Residue replacements in a nanobody against an Enterobacter kobei DUF4354 family protein

Target, a DUF4354 family protein from Enterobacter kobei: MFYKIIMFVYAALIFPTFASQVDDIAVFAFENSIGSISDNRNEAYVKSFNVTITNLSNEKVDLKGLCLKAFSPDKQSFVLHEADEILLTGSLKGNESLDGQATFVSKNSDVHNASMLKISKSC

Starting nanobody, numbered sequentially along the chain: QVQLVESGGGLVRPGGSLRLSCAASGSTFSSYYMGWYRQAPGKQRELVARISTSGGRLYADSVKGRFTISRDNAKNAVYLQMNSLKPEDTAVYYCNARRGGYDPEEYWGQGTQVTVSS

Predicted complex (target, then binder):
Amino acid sequence: MFYKIIMFVYAALIFPTFASQVDDIAVFAFENSIGSISDNRNEAYVKSFNVTITNLSNEKVDLKGLCLKAFSPDKQSFVLHEADEILLTGSLKGNESLDGQATFVSKNSDVHNASMLKISKSC
Amino acid sequence: QVQLVESGGGLVRPGGSLRLSCAASGSTFSSYYMGWYRQAPGKQRELVARISTSGGRLYADSVKGRFTISRDNAKNAVYLQMNSLKPEDTAVYYCNARRGGYDPEEYWGQGTQVTVSS
Repeated sequence: MFYKIIMFVYAALIFPTFASQVDDIAVFAFENSIGSISDNRNEAYVKSFNVTITNLSNEKVDLKGLCLKAFSPDKQSFVLHEADEILLTGSLKGNESLDGQATFVSKNSDVHNASMLKISKSC
Repeated sequence: QVQLVESGGGLVRPGGSLRLSCAASGSTFSSYYMGWYRQAPGKQRELVARISTSGGRLYADSVKGRFTISRDNAKNAVYLQMNSLKPEDTAVYYCNARRGGYDPEEYWGQGTQVTVSS
């Protein structure tokens, strides 16, 4: 009983739950670059990440139909501007990983505060 | 595998222009994100500009409005047009190719020197 409680506390510090849903998909993101764009889409600010998506479960996961979201520490979310297709449509066997780049955008510089990415069912 | 060869570097006065070219080998050039990075002595290599597979462009704030990245998939080439050059643009410029996936790939050129000096 005692060692199981310690193990669950340890897992909760890193990954609070390992349920079979999107909670079993870890997203590791490292800032690739920050900047801005001013093309035929008007002026906007962007932040790009090198992203690794890992399936922590034993069940195959299909990324199609899920959404990659970026968040700042104050929980503001940002719109995906562009990503490697495999990050949006790939599939992951148990413990398999996918790498790619994803770029997020905002009309002001708020996206430069984005620090965390998640996979979500809520698009 | 991909090989990248940069050209077009040189010595130029402040306010001048240079056009860098990067020739890539390989029939799948269109599937790579292409980028230009630079490294000045004693500094970390930094991203200058990147162009995605769909043509989306991203620039470092220090070069926005002065530099333009473009690609020509038919010629397997990526370009960096550098205008209004400043002494702080002095660096070795590297071409980079990257493709995501289950077995991600990244390739670097050997670099071309750009020197902006009066």

All structures and binding effects here are model predictions, and experiments might show otherwise.

1. Y33→W replaces a CDR1 tyrosine that rests against target D84 and Q101. Predicted binding is stronger, and this candidate becomes the running best. W33 keeps those contacts, extends to target E82 and A83, and hydrogen-bonds to D84. The larger indole probably covers this patch more fully while still offering a donor.

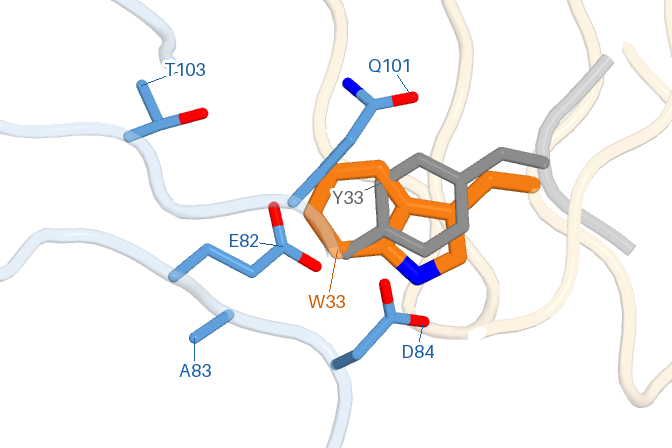
Y33→W beside target E82, A83, D84 and Q101, with the old side chain gray, the new one orange and target residues blue. The close-ups each come from a single predicted structure, whose polar contacts are dashed; the text goes by what most predictions agree on, which may be fewer bonds.

2. R50→Q shortens a CDR2 side chain that hydrogen-bonds to target S48 and T103. The candidate underperforms in silico by a wide margin and is dropped. No reliable binding arrangement emerges, possibly because glutamine cannot reach those hydroxyls and nothing here compensates.

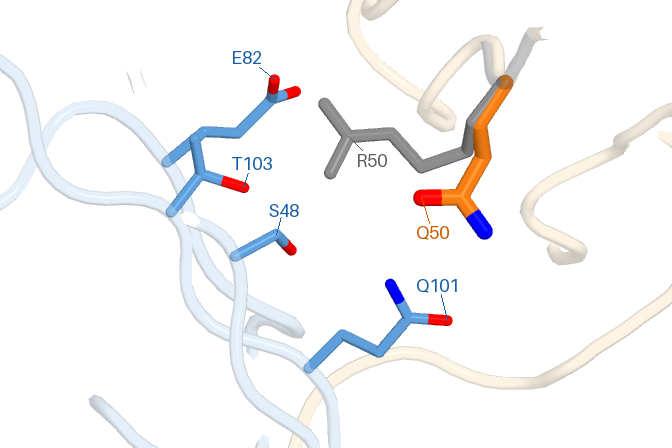
R50→Q near target S48, Q101 and T103.

3. R50→Q/P104→H pairs the same replacement with one in CDR3, where proline lies against target D99. The pair is predicted to be neutral and is not kept. Q50 hydrogen-bonds to target Q101, while H104 and the binder's G100 backbone bond to target D99 and D84, respectively; binder R98 stops packing against Q101. H104 apparently offsets the cost of Q50, perhaps through these new bonds.

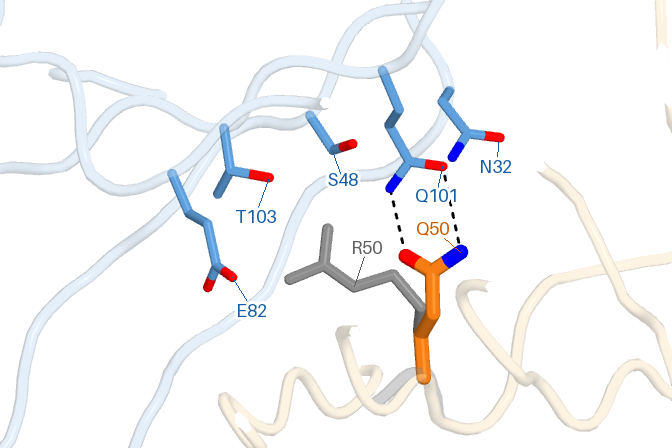
R50→Q with target S48, Q101 and T103.

4. R50→M/S52→R alters CDR2 residues that hydrogen-bond to the target, R50 to S48 and T103, and S52 to E82. Predicted binding is much weaker, so the running best stands. The complex cannot be modelled with confidence. Methionine lacks arginine's donors, and arginine may be too bulky for serine's place, but their effects cannot be separated.

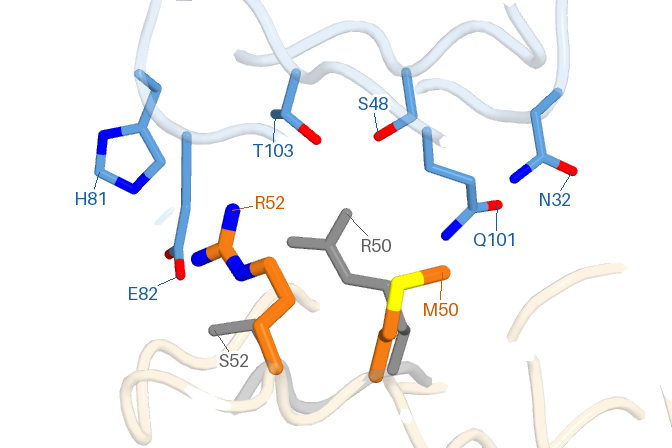
R50→M/S52→R near target S48, E82 and T103.

5. W33→K/R98→N exchanges the tryptophan covering target E82, A83, D84 and Q101, and a CDR3 arginine that also lies against Q101. The combination is predicted to be strongly deleterious and is discarded. It yields no dependable model. Lysine matches the nearby acids in charge but may be a poor substitute for a broad ring, and asparagine lacks arginine's reach.

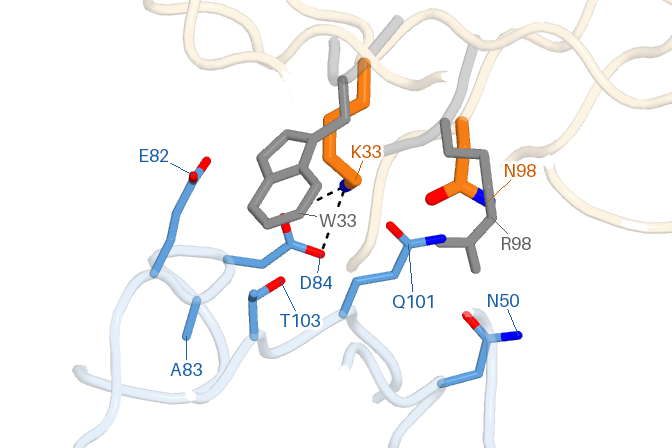
W33→K/R98→N near target E82, D84 and Q101.

6. R50→Q/S54→K/Y102→R spans CDR2 and CDR3. R50 bonds to target S48 and T103, S54 to target E82, and Y102 to the target's S91 backbone while resting on E96 and L98. The candidate outperforms in silico and becomes the running best. R102 preserves tyrosine's contacts and adds a salt bridge to E96. Q50 bonds to target Q101, and K54 only grazes E82. Binder W33 gains contact with T103, while R98 loses its packing on Q101. The salt bridge plausibly contributes, although this candidate isolates none of the replacements.

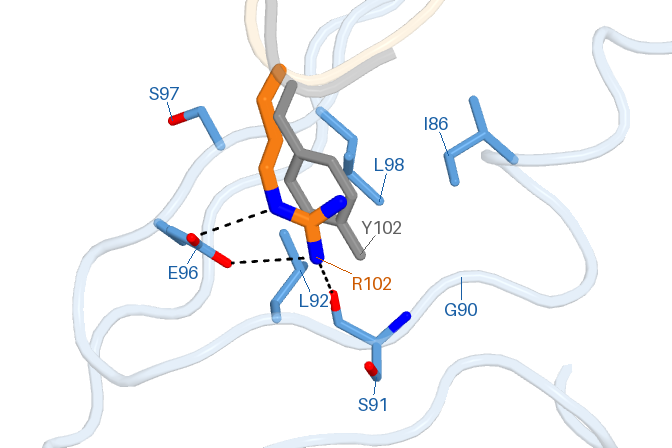
Y102→R with target S91, E96 and L98.

7. R57→F/R99→N/G101→D changes a CDR2 arginine that brushes target S36 and I37, a CDR3 arginine that brushes target D84, and a glycine paired backbone to backbone with target D99. It is predicted to impair binding severely and is set aside. With no reliable structure, the cause is uncertain: aspartate may repel D99 or distort the loop, and losing both arginines may matter beside an acidic surface.

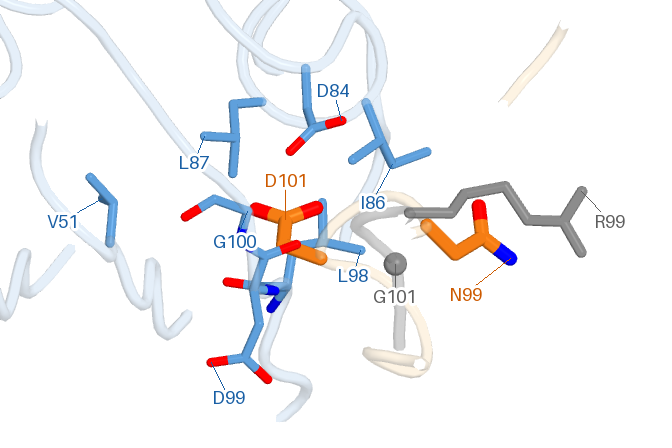
R99→N/G101→D near target D84, L98 and D99.

8. R57→W/R98→Y/G100→N introduces aromatic and amide side chains. R57 lightly touches target S36 and I37, R98 hydrogen-bonds to target N50 and Q101, and the binder's G100 skims target D84, I86, D99 and G100. Predicted binding is far weaker, and the running best is unchanged. The nanobody finds no convincing placement, which could reflect loss of the R98 bonds or crowding at either other position.

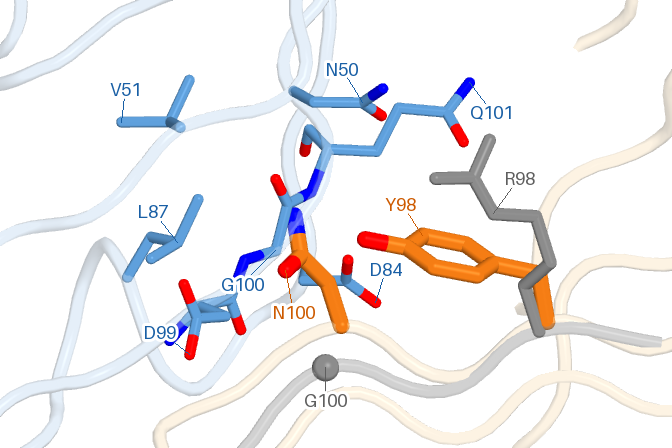
R98→Y/G100→N near target N50, D84, D99 and Q101.

9. Q50→R restores the original arginine in place of the glutamine bonded to target Q101. This candidate underperforms in silico, so Q50 stays. R50 bonds to target S48, Q101 and T103, but binder W33 loses contact with T103 and R98 loses its bond to Q101. Arginine may disturb its neighbors in this background. Since glutamine fares poorly in candidate 2, the preference evidently depends on other residues.

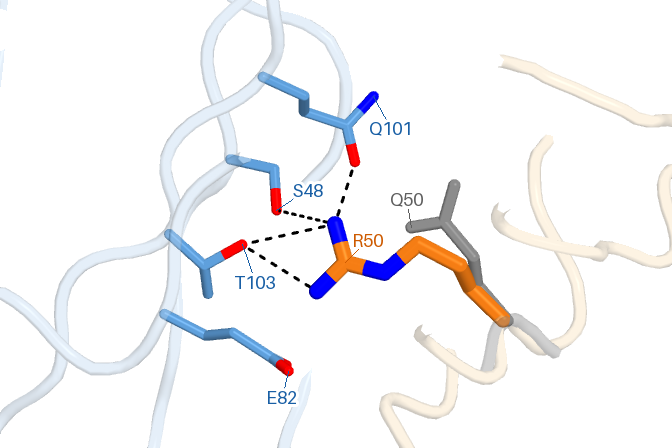
Q50→R with target S48, Q101 and T103.

10. Y59→R/G100→L/R102→K replaces a CDR2 tyrosine whose backbone pairs with target S36, the CDR3 glycine skimming target D84 and D99, and the arginine engaging target S91, E96 and L98. The set is predicted to be highly deleterious and is not retained. No trustworthy complex results. Leucine may not fit the glycine's space, and lysine may not reproduce arginine's bonding geometry, though any of the replacements could be responsible.

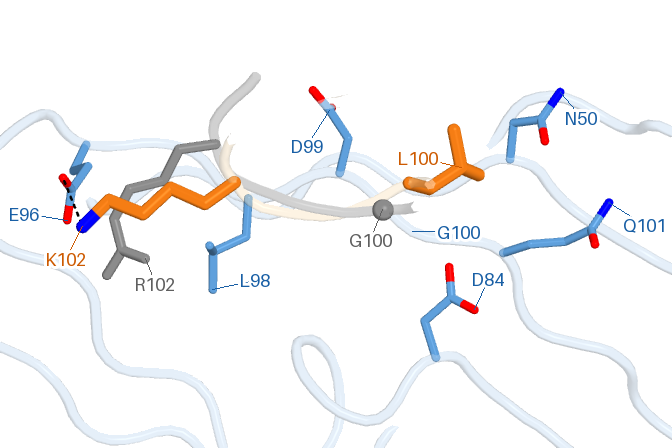
G100→L/R102→K near target D84, E96, L98 and D99.

11. L58→F/Y59→G changes adjacent CDR2 residues: leucine rests on target V46, and tyrosine pairs with the target's S36 backbone. The pair is predicted to improve binding and joins the running best. F58 contacts both V46 and target T103, while G59 keeps the backbone bond, which needs no side chain. Broader packing by the ring is a likely contributor, although glycine may also help.

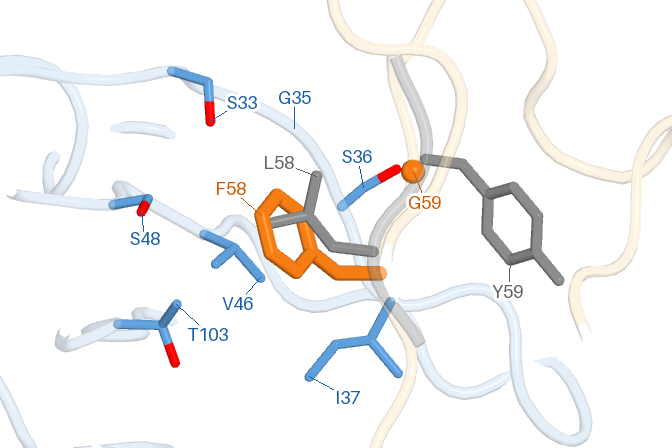
L58→F/Y59→G with target S36, V46 and T103.

12. G101→F/P104→R places large side chains at CDR3 positions that meet target D99, glycine through its backbone and proline through packing. Predicted binding is much weaker, and neither replacement is carried forward. The binding arrangement is unresolved. Phenylalanine may obstruct the backbone pairing; proline itself appears dispensable, given candidate 3, though arginine may not suit its place.

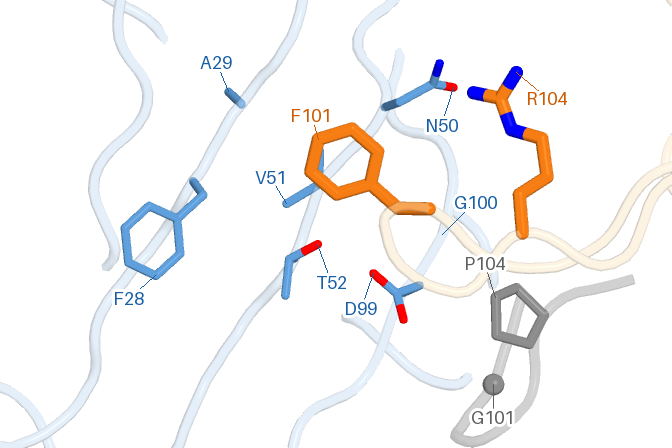
G101→F/P104→R near target N50 and D99.

13. W33→S removes the ring that covers target E82, A83, Q101 and T103 and bonds to D84. The candidate underperforms sharply in silico, so W33 remains. Serine makes no lasting contact with the target. Together with the preference for tryptophan over tyrosine, this suggests that the patch needs broad coverage.

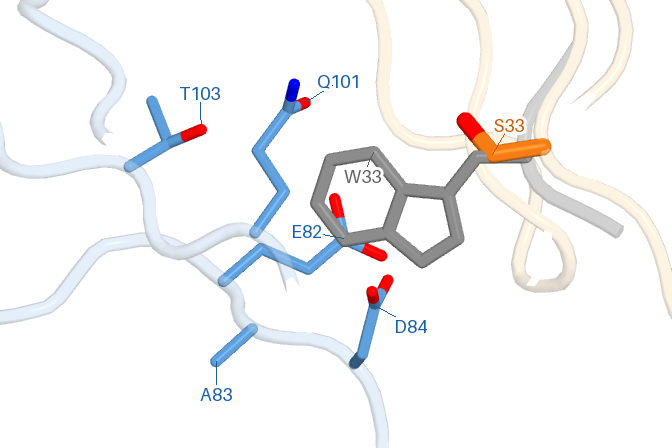
W33→S with target E82, A83, D84, Q101 and T103.

14. K54→R exchanges a CDR2 lysine that forms a salt bridge with target E85 in the running best. The replacement is predicted to be neutral, and lysine is retained. R54 only brushes target E82 and E85, so either the bridge adds little or a nearby positive charge suffices.

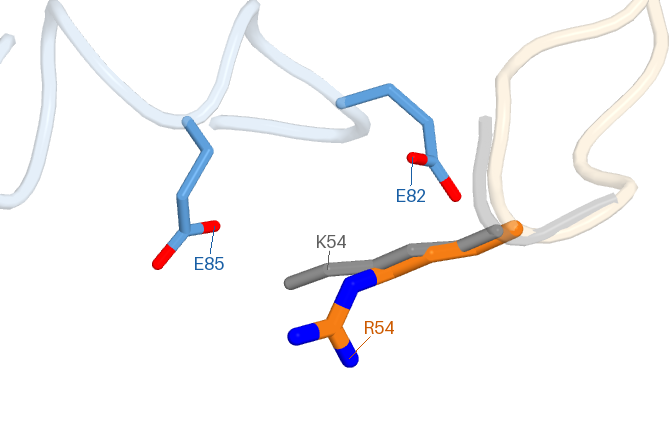
K54→R with target E82 and E85.

15. G56→V/F58→P/G101→L replaces a CDR2 glycine that grazes target E82, the ring on target V46 and T103, and the CDR3 glycine paired with target D99. It is predicted to impair binding greatly and is dropped. No credible complex is obtained. Proline removes the aromatic surface and may bend the strand, while either glycine site may lack room for a branched side chain.

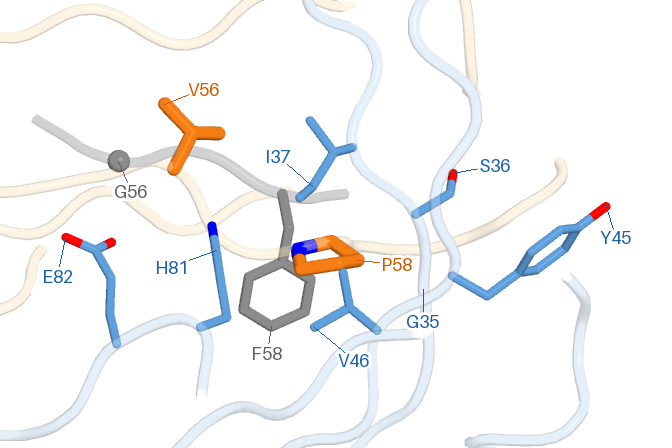
G56→V/F58→P near target S36, V46 and E82.

The best design overall is candidate 11, carrying Y33→W/R50→Q/S54→K/L58→F/Y59→G/Y102→R. Its predicted binding is far stronger than that of the starting nanobody, and its interface is modelled with confidence.

Final nanobody: QVQLVESGGGLVRPGGSLRLSCAASGSTFSSYWMGWYRQAPGKQRELVAQISTKGGRFGADSVKGRFTISRDNAKNAVYLQMNSLKPEDTAVYYCNARRGGRDPEEYWGQGTQVTVSS

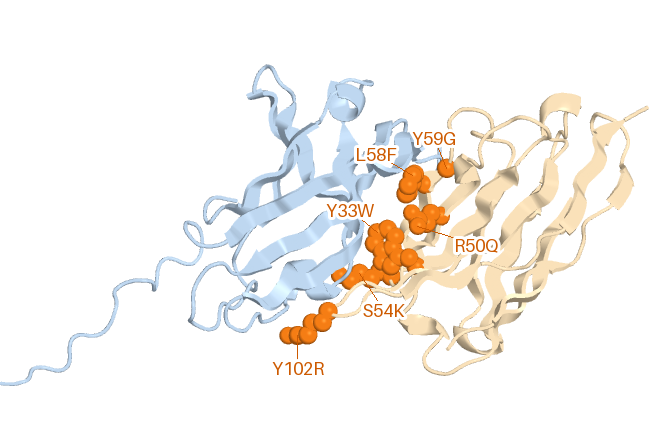
The final complex, with the target pale blue, the binder pale orange and side chains that differ from the start as orange spheres.

Against this target, the predictions favor broad aromatic side chains in a polar interface. Tryptophan at binder position 33, covering target E82 to D84, Q101 and T103, has the clearest support; phenylalanine at 58 appears to suit target V46 and T103. Positive residues complement the surrounding acids, with binder R102 meeting E96, K54 meeting E85 and R57 meeting D39. Hydrogen bonds from binder R98 to target N50 and Q101, and from S52 to target E82, are worth preserving. Position 50 favors glutamine only in a suitable background.

The predictions also favor keeping the backbone pairings of binder 59 with target S36 and binder 101 with target D99. They argue against a small residue at 33 and against adding side chains to the binder's G100 and G101, although those glycines are only ever replaced alongside other residues.